Side-chain swaps in a nanobody against a RimI-like acetylase

The target is a ribosomal protein S18 acetylase RimI-like enzyme from Actinomycetes: MVEIRPFQPYDLPGMYRVCLQTGDSGKDATALYRDPDLLAHIYAGPYPVADPGLSFVAVDQQGVLGYIIATADTVAFEHWTEEHWWPGLRARYPLSMAADPGNGTQDWWCVERIHNARPTPDELYDRFPAHLHIDVLPRGQDAGLGRQLMKTLLEALRVRQVPGVHLGVGEGNTGAFAFYQAMGFSVLRPDTWGSTMARTILDV

The starting binder is a nanobody (VHH): QLQLVESGGGLVQAGGSMRLSCAASGTISFEYMGWHRQAPGKQRELVAKIFGDSTTYDDSVKGRFTISRDNTKNTVYLQMNSLKVEDTAVYYCAAADGGPVPKLYWGQGTQVTVSS

Predicted complex (target, then binder):
């Protein structure tokens, strides 16, 4: 009943919705945002545009219920978004919109992120240049879709001869942490907010 | 429970100076720390912020206000010079951690009143 396939442009609305509906540490973040597209503009939208061929969706009769998205080269991705992705969003979401957090939404924080995103050097990119995001709605979580999506992406990265991949996982998201460990990731760099986890793809 | 506690507000004459402090309880490292203010009858607005290594100021306070932080005390400061009556507001501290979807924190606010 569920198909896993390469991302297509018509999947973008479904991907944005899954991002929002999993955006509170795996729980539905819809009530936290006035603008339903804002979170995904940061964490989902640029990936299939900037690095085609590394985005995959899980689809059922109700539409997109999960995705995995990635870039093979975080340095190149961050320069691309600085040149092609962030400028339009900065114009669309002026920093003055970040000034009013008073209604309890988190939109102001997303606007802050849009204006403060910058290419940021990190030595971990030498060994783990790729990074990924994966989100699956609750109705797909007991069906092994996360594992299938991850295996699909890891093979695509291997075919491209990418040496390694990293991701971030938030503190207290123990289900996601356990999942990433099962997929061969280990903690590369702990932090107070959570951890950067990584794995190799090619033996070195 | 993490708390943000502002201090240093009060009454000051126009042209004067005041320093606000905001201390965070606990050991969380914040990627964002900032000051917002809400004047009577107005919406809350950004005054100054530190995001990573970058600082940003609202145009109305540039050259008069300075934001700084002390990471060893997990504290952010707002030095306010050349105060104007228009600076009268409740000043709120805000902070966010550096996670994939950051948790956001607000202080209770401190009143700053600038008299002519």
């Amino acid at each position: 009943m569920v198909e896993i396939r390469p991302f297509q442009p018509y999947d973008l609305p479904g991907m944005y919705r899954v991002c929002l509906q999993t955006g509170d540490s795996g729980k539905d973040a819809t009530a936290l945002y006035r603008d339903p597209d804002l979170l995904a503009h940061i964490y989902a939208g640029p990936y299939p545009v900037a690095d085609p061929g590394l985005s995959f969706v899980a689809v059922d009769q109700q539409g997109v219920l999960g995705y995995i998205i990635a870039t093979a080269d975080t340095v190149a991705f961050e320069h691309w978004t600085e040149e092609h992705w962030w400028p339009g969003l900065r114009a669309r979401y002026p920093l003055s919109m970040a000034a009013d957090p008073g209604n309890g939404t988190q939109d102001w924080w997303c606007v802050e992120r849009i204006h403060n995103a910058r290419p940021t050097p990190d030595e971990l990119y030498d060994r783990f240049p790729a990074h990924l995001h994966i989100d699956v709605l609750p109705r797909g979580q007991d069906a092994g879709l996360g594992r299938q999506l991850m295996k699909t992406l890891l093979e695509a990265l291997r075919v491209r001869q990418v040496p390694g991949v990293h991701l971030g996982v938030g503190e207290g998201n123990t289900g996601a942490f356990a999942f990433y460990q099962a997929m061969g990731f280990s903690v590369l760099r702990p932090d107070t907010w959570g951890s950067t986890m990584a794995r190799t793809i090619l033996d070195v | 429970q993490l708390q943000l506690v502002e201090s240093g507000g009060g009454l000051v004459q126009a042209g004067g100076s005041m320093r606000l402090s905001c201390a965070a309880s606990g050991t969380i490292s914040f990627e964002y720390m900032g000051w917002h203010r809400q004047a009577p009858g107005k919406q809350r607005e950004l005054v100054a912020k530190i995001f990573g290594d970058s600082t940003t100021y609202d145009d109305s306070v540039k050259g008069r206000f300075t934001i700084s932080r002390d990471n060893t005390k997990n504290t952010v400061y707002l030095q306010m010079n050349s105060l104007k009556v228009e600076d009268t507001a409740v000043y709120y501290c805000a902070a966010a951690d550096g996670g994939p979807v950051p948790k956001l924190y607000w202080g209770q606010g401190t009143q700053v009143t600038v008299s002519s």

The site centers on a helical stretch of the target, where Trp108 and Trp109 offer broad aromatic surfaces among the polar Gln106, Glu112, Arg113 and Asn116. The nanobody meets it with its binding loops, CDR1 to CDR3, and part of its framework. Residues are numbered sequentially along each chain, not by an antibody scheme.

Every structure here is computed, and every effect on binding is a judgment from a prediction of the interface rather than a measurement. Each mutant is made from, and compared with, the best design so far, called the template.

Binder Pro102, in CDR3, rests against target Trp109. What does Pro102Ala do?

The mutant is predicted to bind far more tightly and becomes the template. The pose shifts, and Ala102 touches target Trp108 and Trp109 while its backbone hydrogen-bonds to Gln106. Among other changes, binder Asp53 gains a salt bridge to target Arg118, and binder Asp97 leaves target Trp193. Removing the proline ring probably frees the backbone to bond while keeping the side chain small.

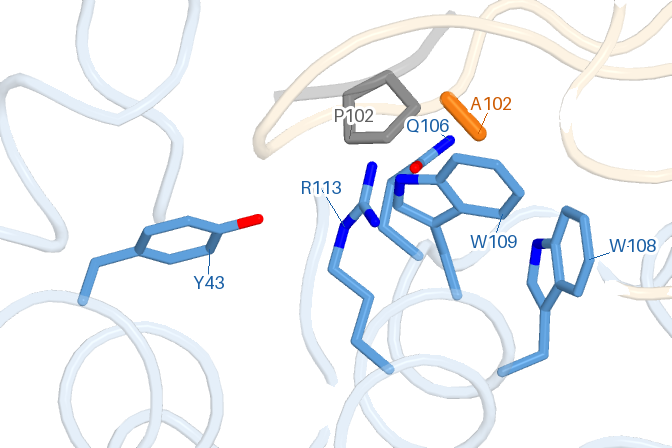
Pro102Ala is shown with the old side chain gray, the new one orange, and target residues including Gln106, Trp108 and Trp109 blue. Only one of the repeated predictions is pictured each time, with dashes for its possible hydrogen bonds; the text goes by what most predictions agree on, which may be fewer bonds.

In the template, CDR3's Pro100 lies against target Tyr43. How does Pro100Asp fare?

It scores far below the template and is dropped. Asp100 keeps the Tyr43 contact and adds a backbone hydrogen bond to it, but binder Glu31 loses its salt bridge to target Arg113. Negative charge may be poorly suited to this part of the site.

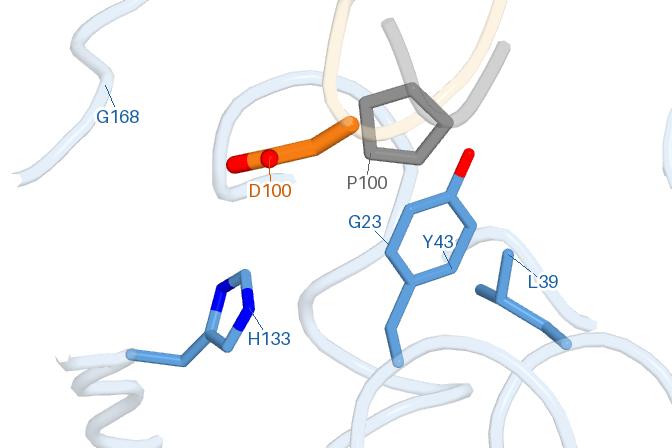
Pro100Asp is shown with target Gly23, Leu39 and Tyr43.

What if the same proline beside target Tyr43 undergoes Pro100Ala?

Predicted binding is far weaker, so proline stays. The mutant cannot be placed reliably on the target. Alanine may give up the ring's packing and stiffness while offering nothing in return.

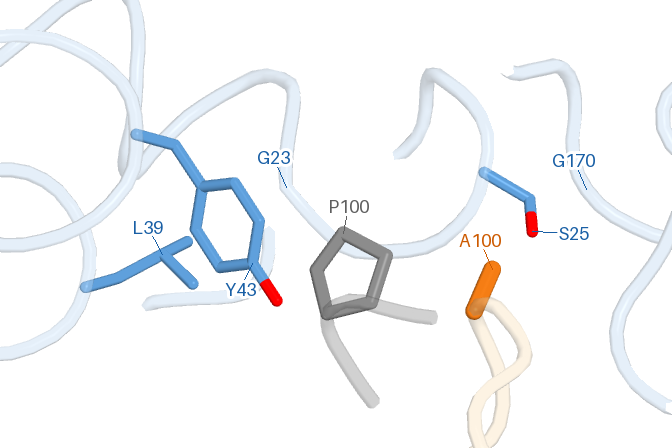
Pro100Ala is laid onto the template's pose, near target Gly23, Leu39 and Tyr43.

Binder Phe51, in CDR2, contacts target Trp109, Glu112 and Asn116. What follows from Phe51Tyr?

The mutant underperforms by a wide margin in silico and is set aside. Tyr51 touches the same residues, but the pose shifts and the salt bridges to target Arg113 and Arg118 disappear. Making room for the hydroxyl plausibly pulls the rest of the interface out of register.

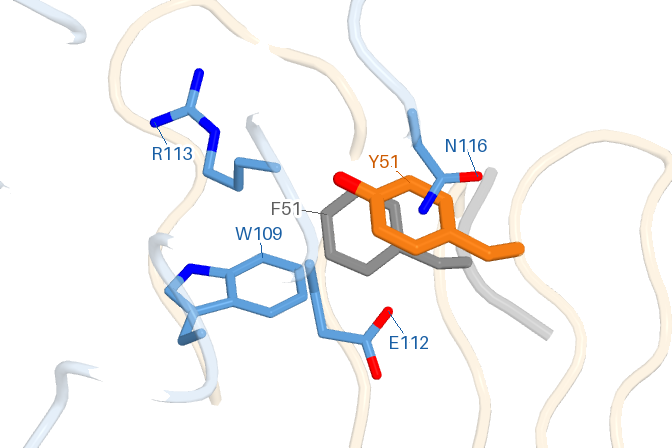
Phe51Tyr is shown with target Trp109, Glu112, Arg113 and Asn116.

CDR1's Ser29 only grazes target Thr192. How does Ser29Gly compare?

It scores about level with the template, which is kept. Gly29 has no lasting contact with the target, and the serine probably contributes little.

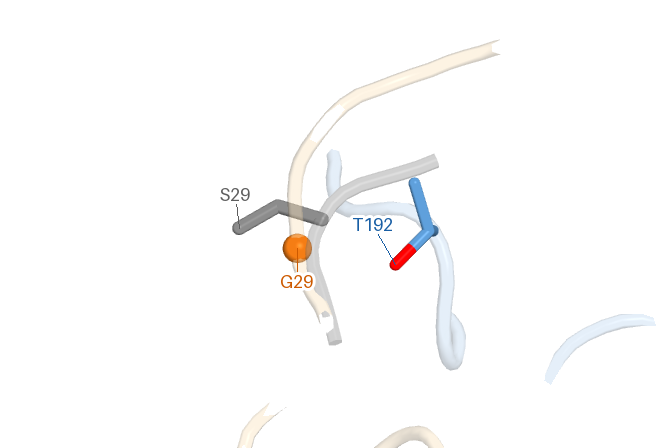
Ser29Gly is shown beside target Thr192.

CDR3's Asp97 makes marginal contact with target Trp109. What is the effect of Asp97Pro?

This mutant is predicted to bind far more weakly, and Asp97 remains. No dependable pose emerges, so contacts cannot explain the loss. Proline may force an unsuitable bend on the loop.

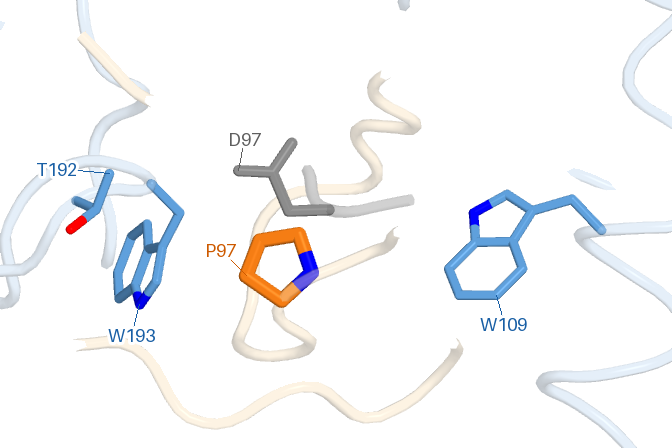
Asp97Pro is shown with target Trp109, Thr192 and Trp193.

What happens when Phe51Asn replaces the binder ring that lies against target Trp109, Glu112 and Asn116?

The mutant scores far below the template and is discarded. Its placement is uncertain, but a small polar amide probably cannot replace the ring's nonpolar surface. Together with the tyrosine result, this suggests a close fit for phenylalanine.

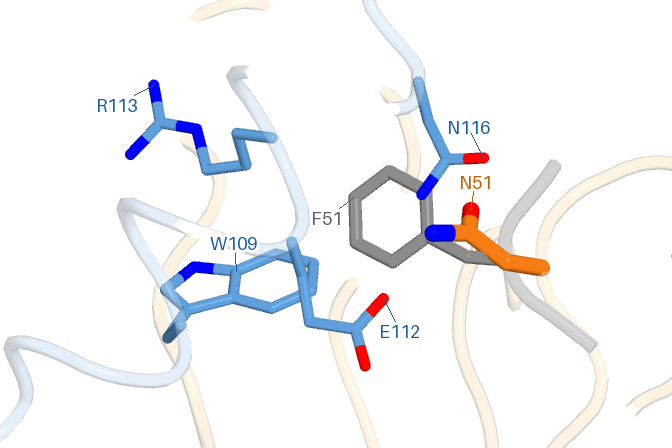
Phe51Asn is shown with target Trp109, Glu112, Arg113 and Asn116.

CDR1's Tyr32 leans on target Trp108 and Trp109. How does Tyr32Met turn out?

Predicted binding is weaker, so tyrosine is retained. Met32 touches only Trp108, and a new hydrogen bond from binder Lys49 to the backbone of target Ala98 does not make up the difference. A flat ring likely suits this aromatic patch better than a flexible chain.

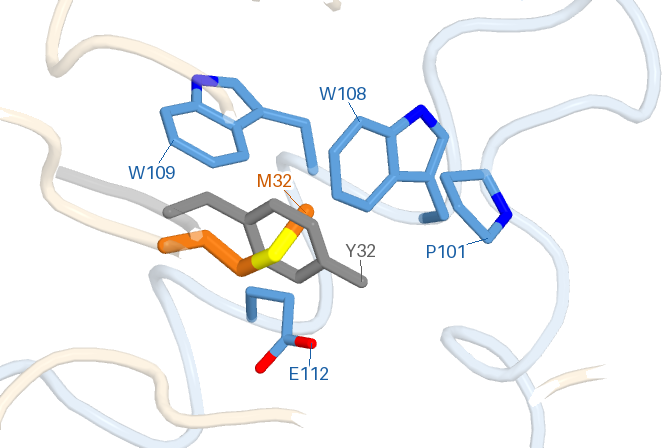
Tyr32Met is shown with target Pro101, Trp108, Trp109 and Glu112.

Binder Ala102 sits against target Trp108 and Trp109, its backbone bonded to Gln106. What does Ala102Glu bring?

It falls far below the template in silico and is not kept. With no trustworthy pose, the cause is a guess: a longer, charged side chain may be hard to bury against the tryptophans.

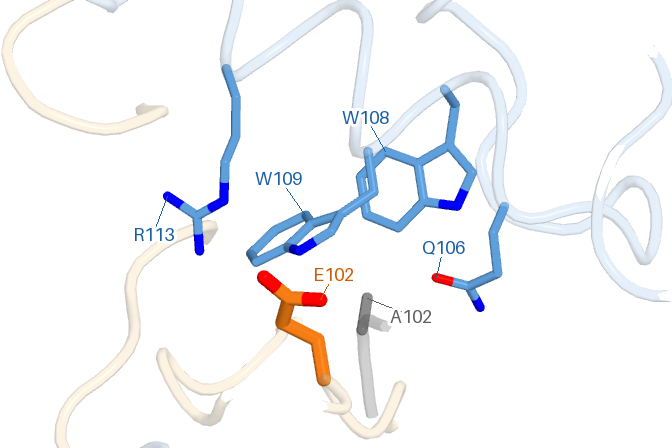
Ala102Glu is laid onto the template's pose, near target Gln106, Trp108 and Trp109.

The backbone of CDR3's Gly98 hydrogen-bonds to target Arg113. What comes of Gly98Ile?

Binding is predicted to be far weaker, and glycine stays. The complex has no well-defined arrangement. A branched side chain could crowd the target or forbid a backbone turn that glycine allows.

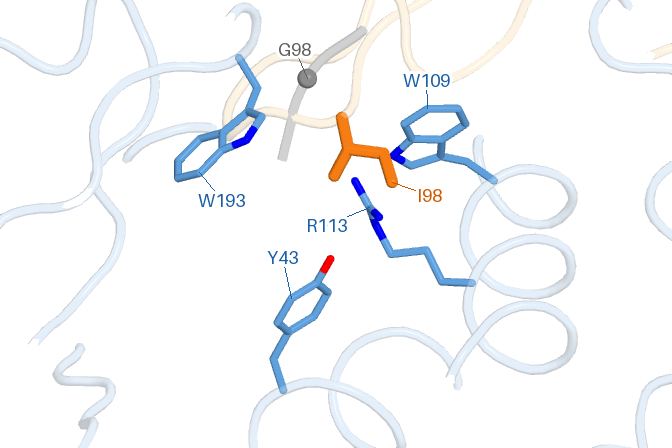
Gly98Ile is laid onto the template's pose, near target Trp109, Arg113 and Trp193.

CDR2's Gly52 just brushes target Asn116. Where does Gly52Asn land?

Predicted binding is essentially unchanged, and the template stands. Asn52 finds no consistent partner on the target, which suggests that this position is peripheral.

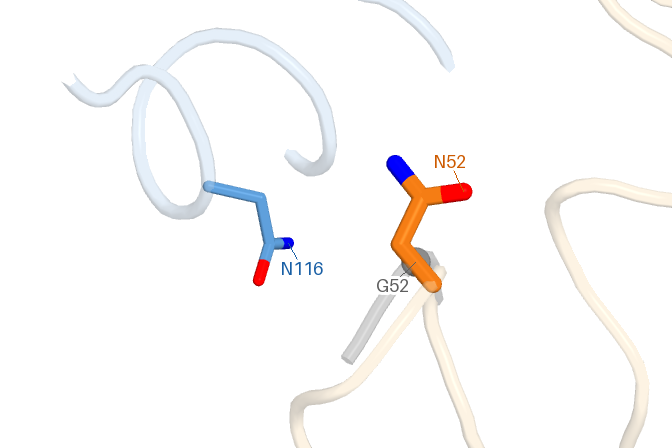
Gly52Asn is shown beside target Asn116.

How does Ala102Trp fare, given the binder alanine's contacts with target Gln106, Trp108 and Trp109?

It scores far below the template and is dropped. The binder adopts a different pose, with Trp102 against target Trp109 and Arg113 and its backbone bonded to Trp109 instead of Gln106. The indole is probably too large for the space alanine occupies.

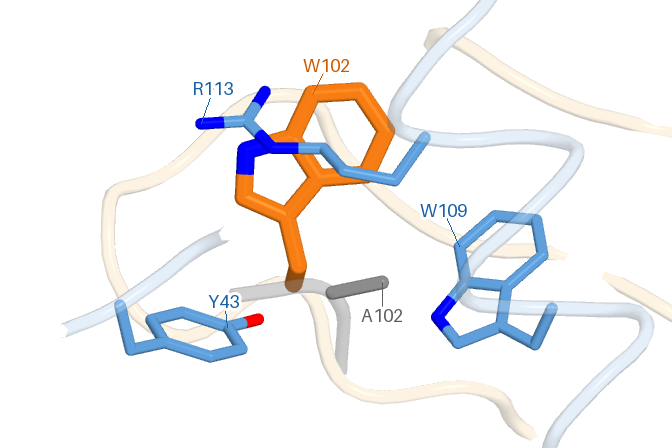
Ala102Trp is shown with target Tyr43, Trp109 and Arg113, the old binder laid onto the new pose.

What about Ala102Phe, at that same spot by target Gln106 and the tryptophan pair?

The mutant is predicted to bind far more weakly, so alanine remains. In a shifted pose, Phe102 reaches target Tyr43, Gln106, Trp109 and Cys110, and the binder gains contacts with target Thr192 and Trp193. However, the salt bridges to target Arg113 and Arg118 are lost. The ring seems to win its contacts by displacing a better arrangement.

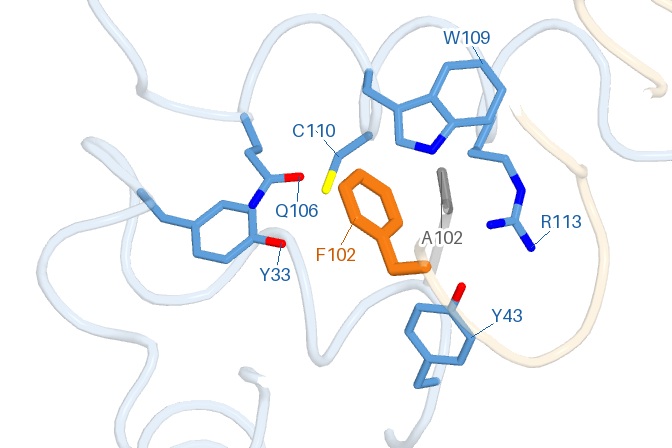
Ala102Phe is shown with target Tyr43, Gln106, Trp109 and Cys110, the old binder laid onto the new pose.

Binder Pro100 rests against target Tyr43. What does Pro100Lys do?

Predicted binding is stronger, and this mutant becomes the template. Lys100 lies along target Leu39 and Tyr43, forms a salt bridge with Asp135, and hydrogen-bonds through its backbone to Tyr33. Binder Tyr32 and Ala96 lose touch with target Trp109. Lysine's hydrocarbon stem likely replaces proline's packing while its positive tip reaches the acid, a combination neither alanine nor aspartate offers.

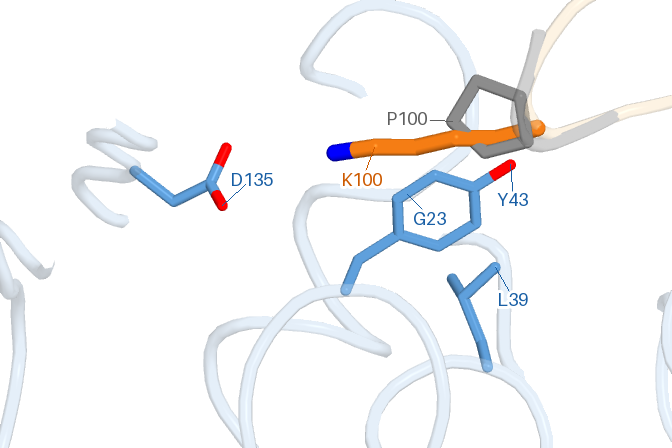
Pro100Lys is shown with target Leu39, Tyr43 and Asp135.

With Lys100 in place, binder Ala102 still contacts target Gln106, Trp108 and Trp109. How does Ala102His compare?

It greatly underperforms the template in silico and is not carried forward. His102 keeps alanine's contacts and adds hydrogen bonds to target Gln106 and Trp108. Yet binder Lys100 loses its bonds to target Tyr33 and Asp135, and binder Leu46 parts from target Ala99. The extra bulk apparently costs more elsewhere than it gains locally.

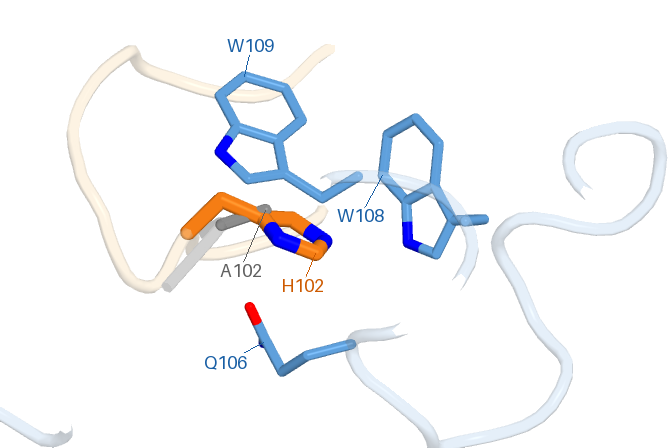
Ala102His is shown with target Gln106, Trp108 and Trp109.

The best design overall is Pro102Ala/Pro100Lys, which has a confidently modelled interface and is predicted to bind far more tightly than the starting nanobody: QLQLVESGGGLVQAGGSMRLSCAASGTISFEYMGWHRQAPGKQRELVAKIFGDSTTYDDSVKGRFTISRDNTKNTVYLQMNSLKVEDTAVYYCAAADGGKVAKLYWGQGTQVTVSS

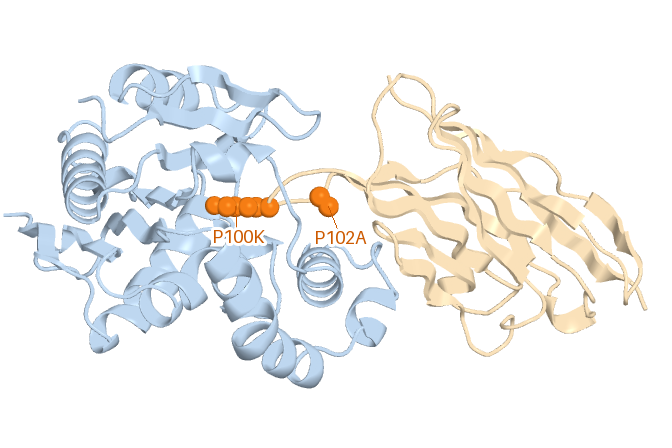
The final complex is shown with the target pale blue, the binder pale orange, and the side chains changed by Pro102Ala/Pro100Lys as orange spheres.

The predictions favor a binder whose CDR3 fits closely around target Trp108 and Trp109. Binder position 102 does best with a small side chain and a backbone able to bond to target Gln106. Position 100 does best with lysine, long and positive, spanning target Leu39 and Tyr43 to reach Asp135. Binder Asp97 and Gly98 are worth keeping, probably for the loop's shape.

Outside CDR3, the predictions favor the binder's aromatic Phe51 against target Trp109 and its Tyr32 against target Trp108. In the modelled complex, binder Glu31, Lys49 and Asp53 pair with target Arg113, Glu112 and Arg118 respectively, while framework His36 and Trp106 cover target Pro101, though no swap tests these directly. The swaps at binder positions 29 and 52 make little difference. The choices to avoid are proline, bulk or negative charge at 102, aspartate or alanine at 100, proline at 97, isoleucine at 98, more polar replacements at 51 and methionine at 32, along with any swap that gains local contacts at the expense of the surrounding salt bridges.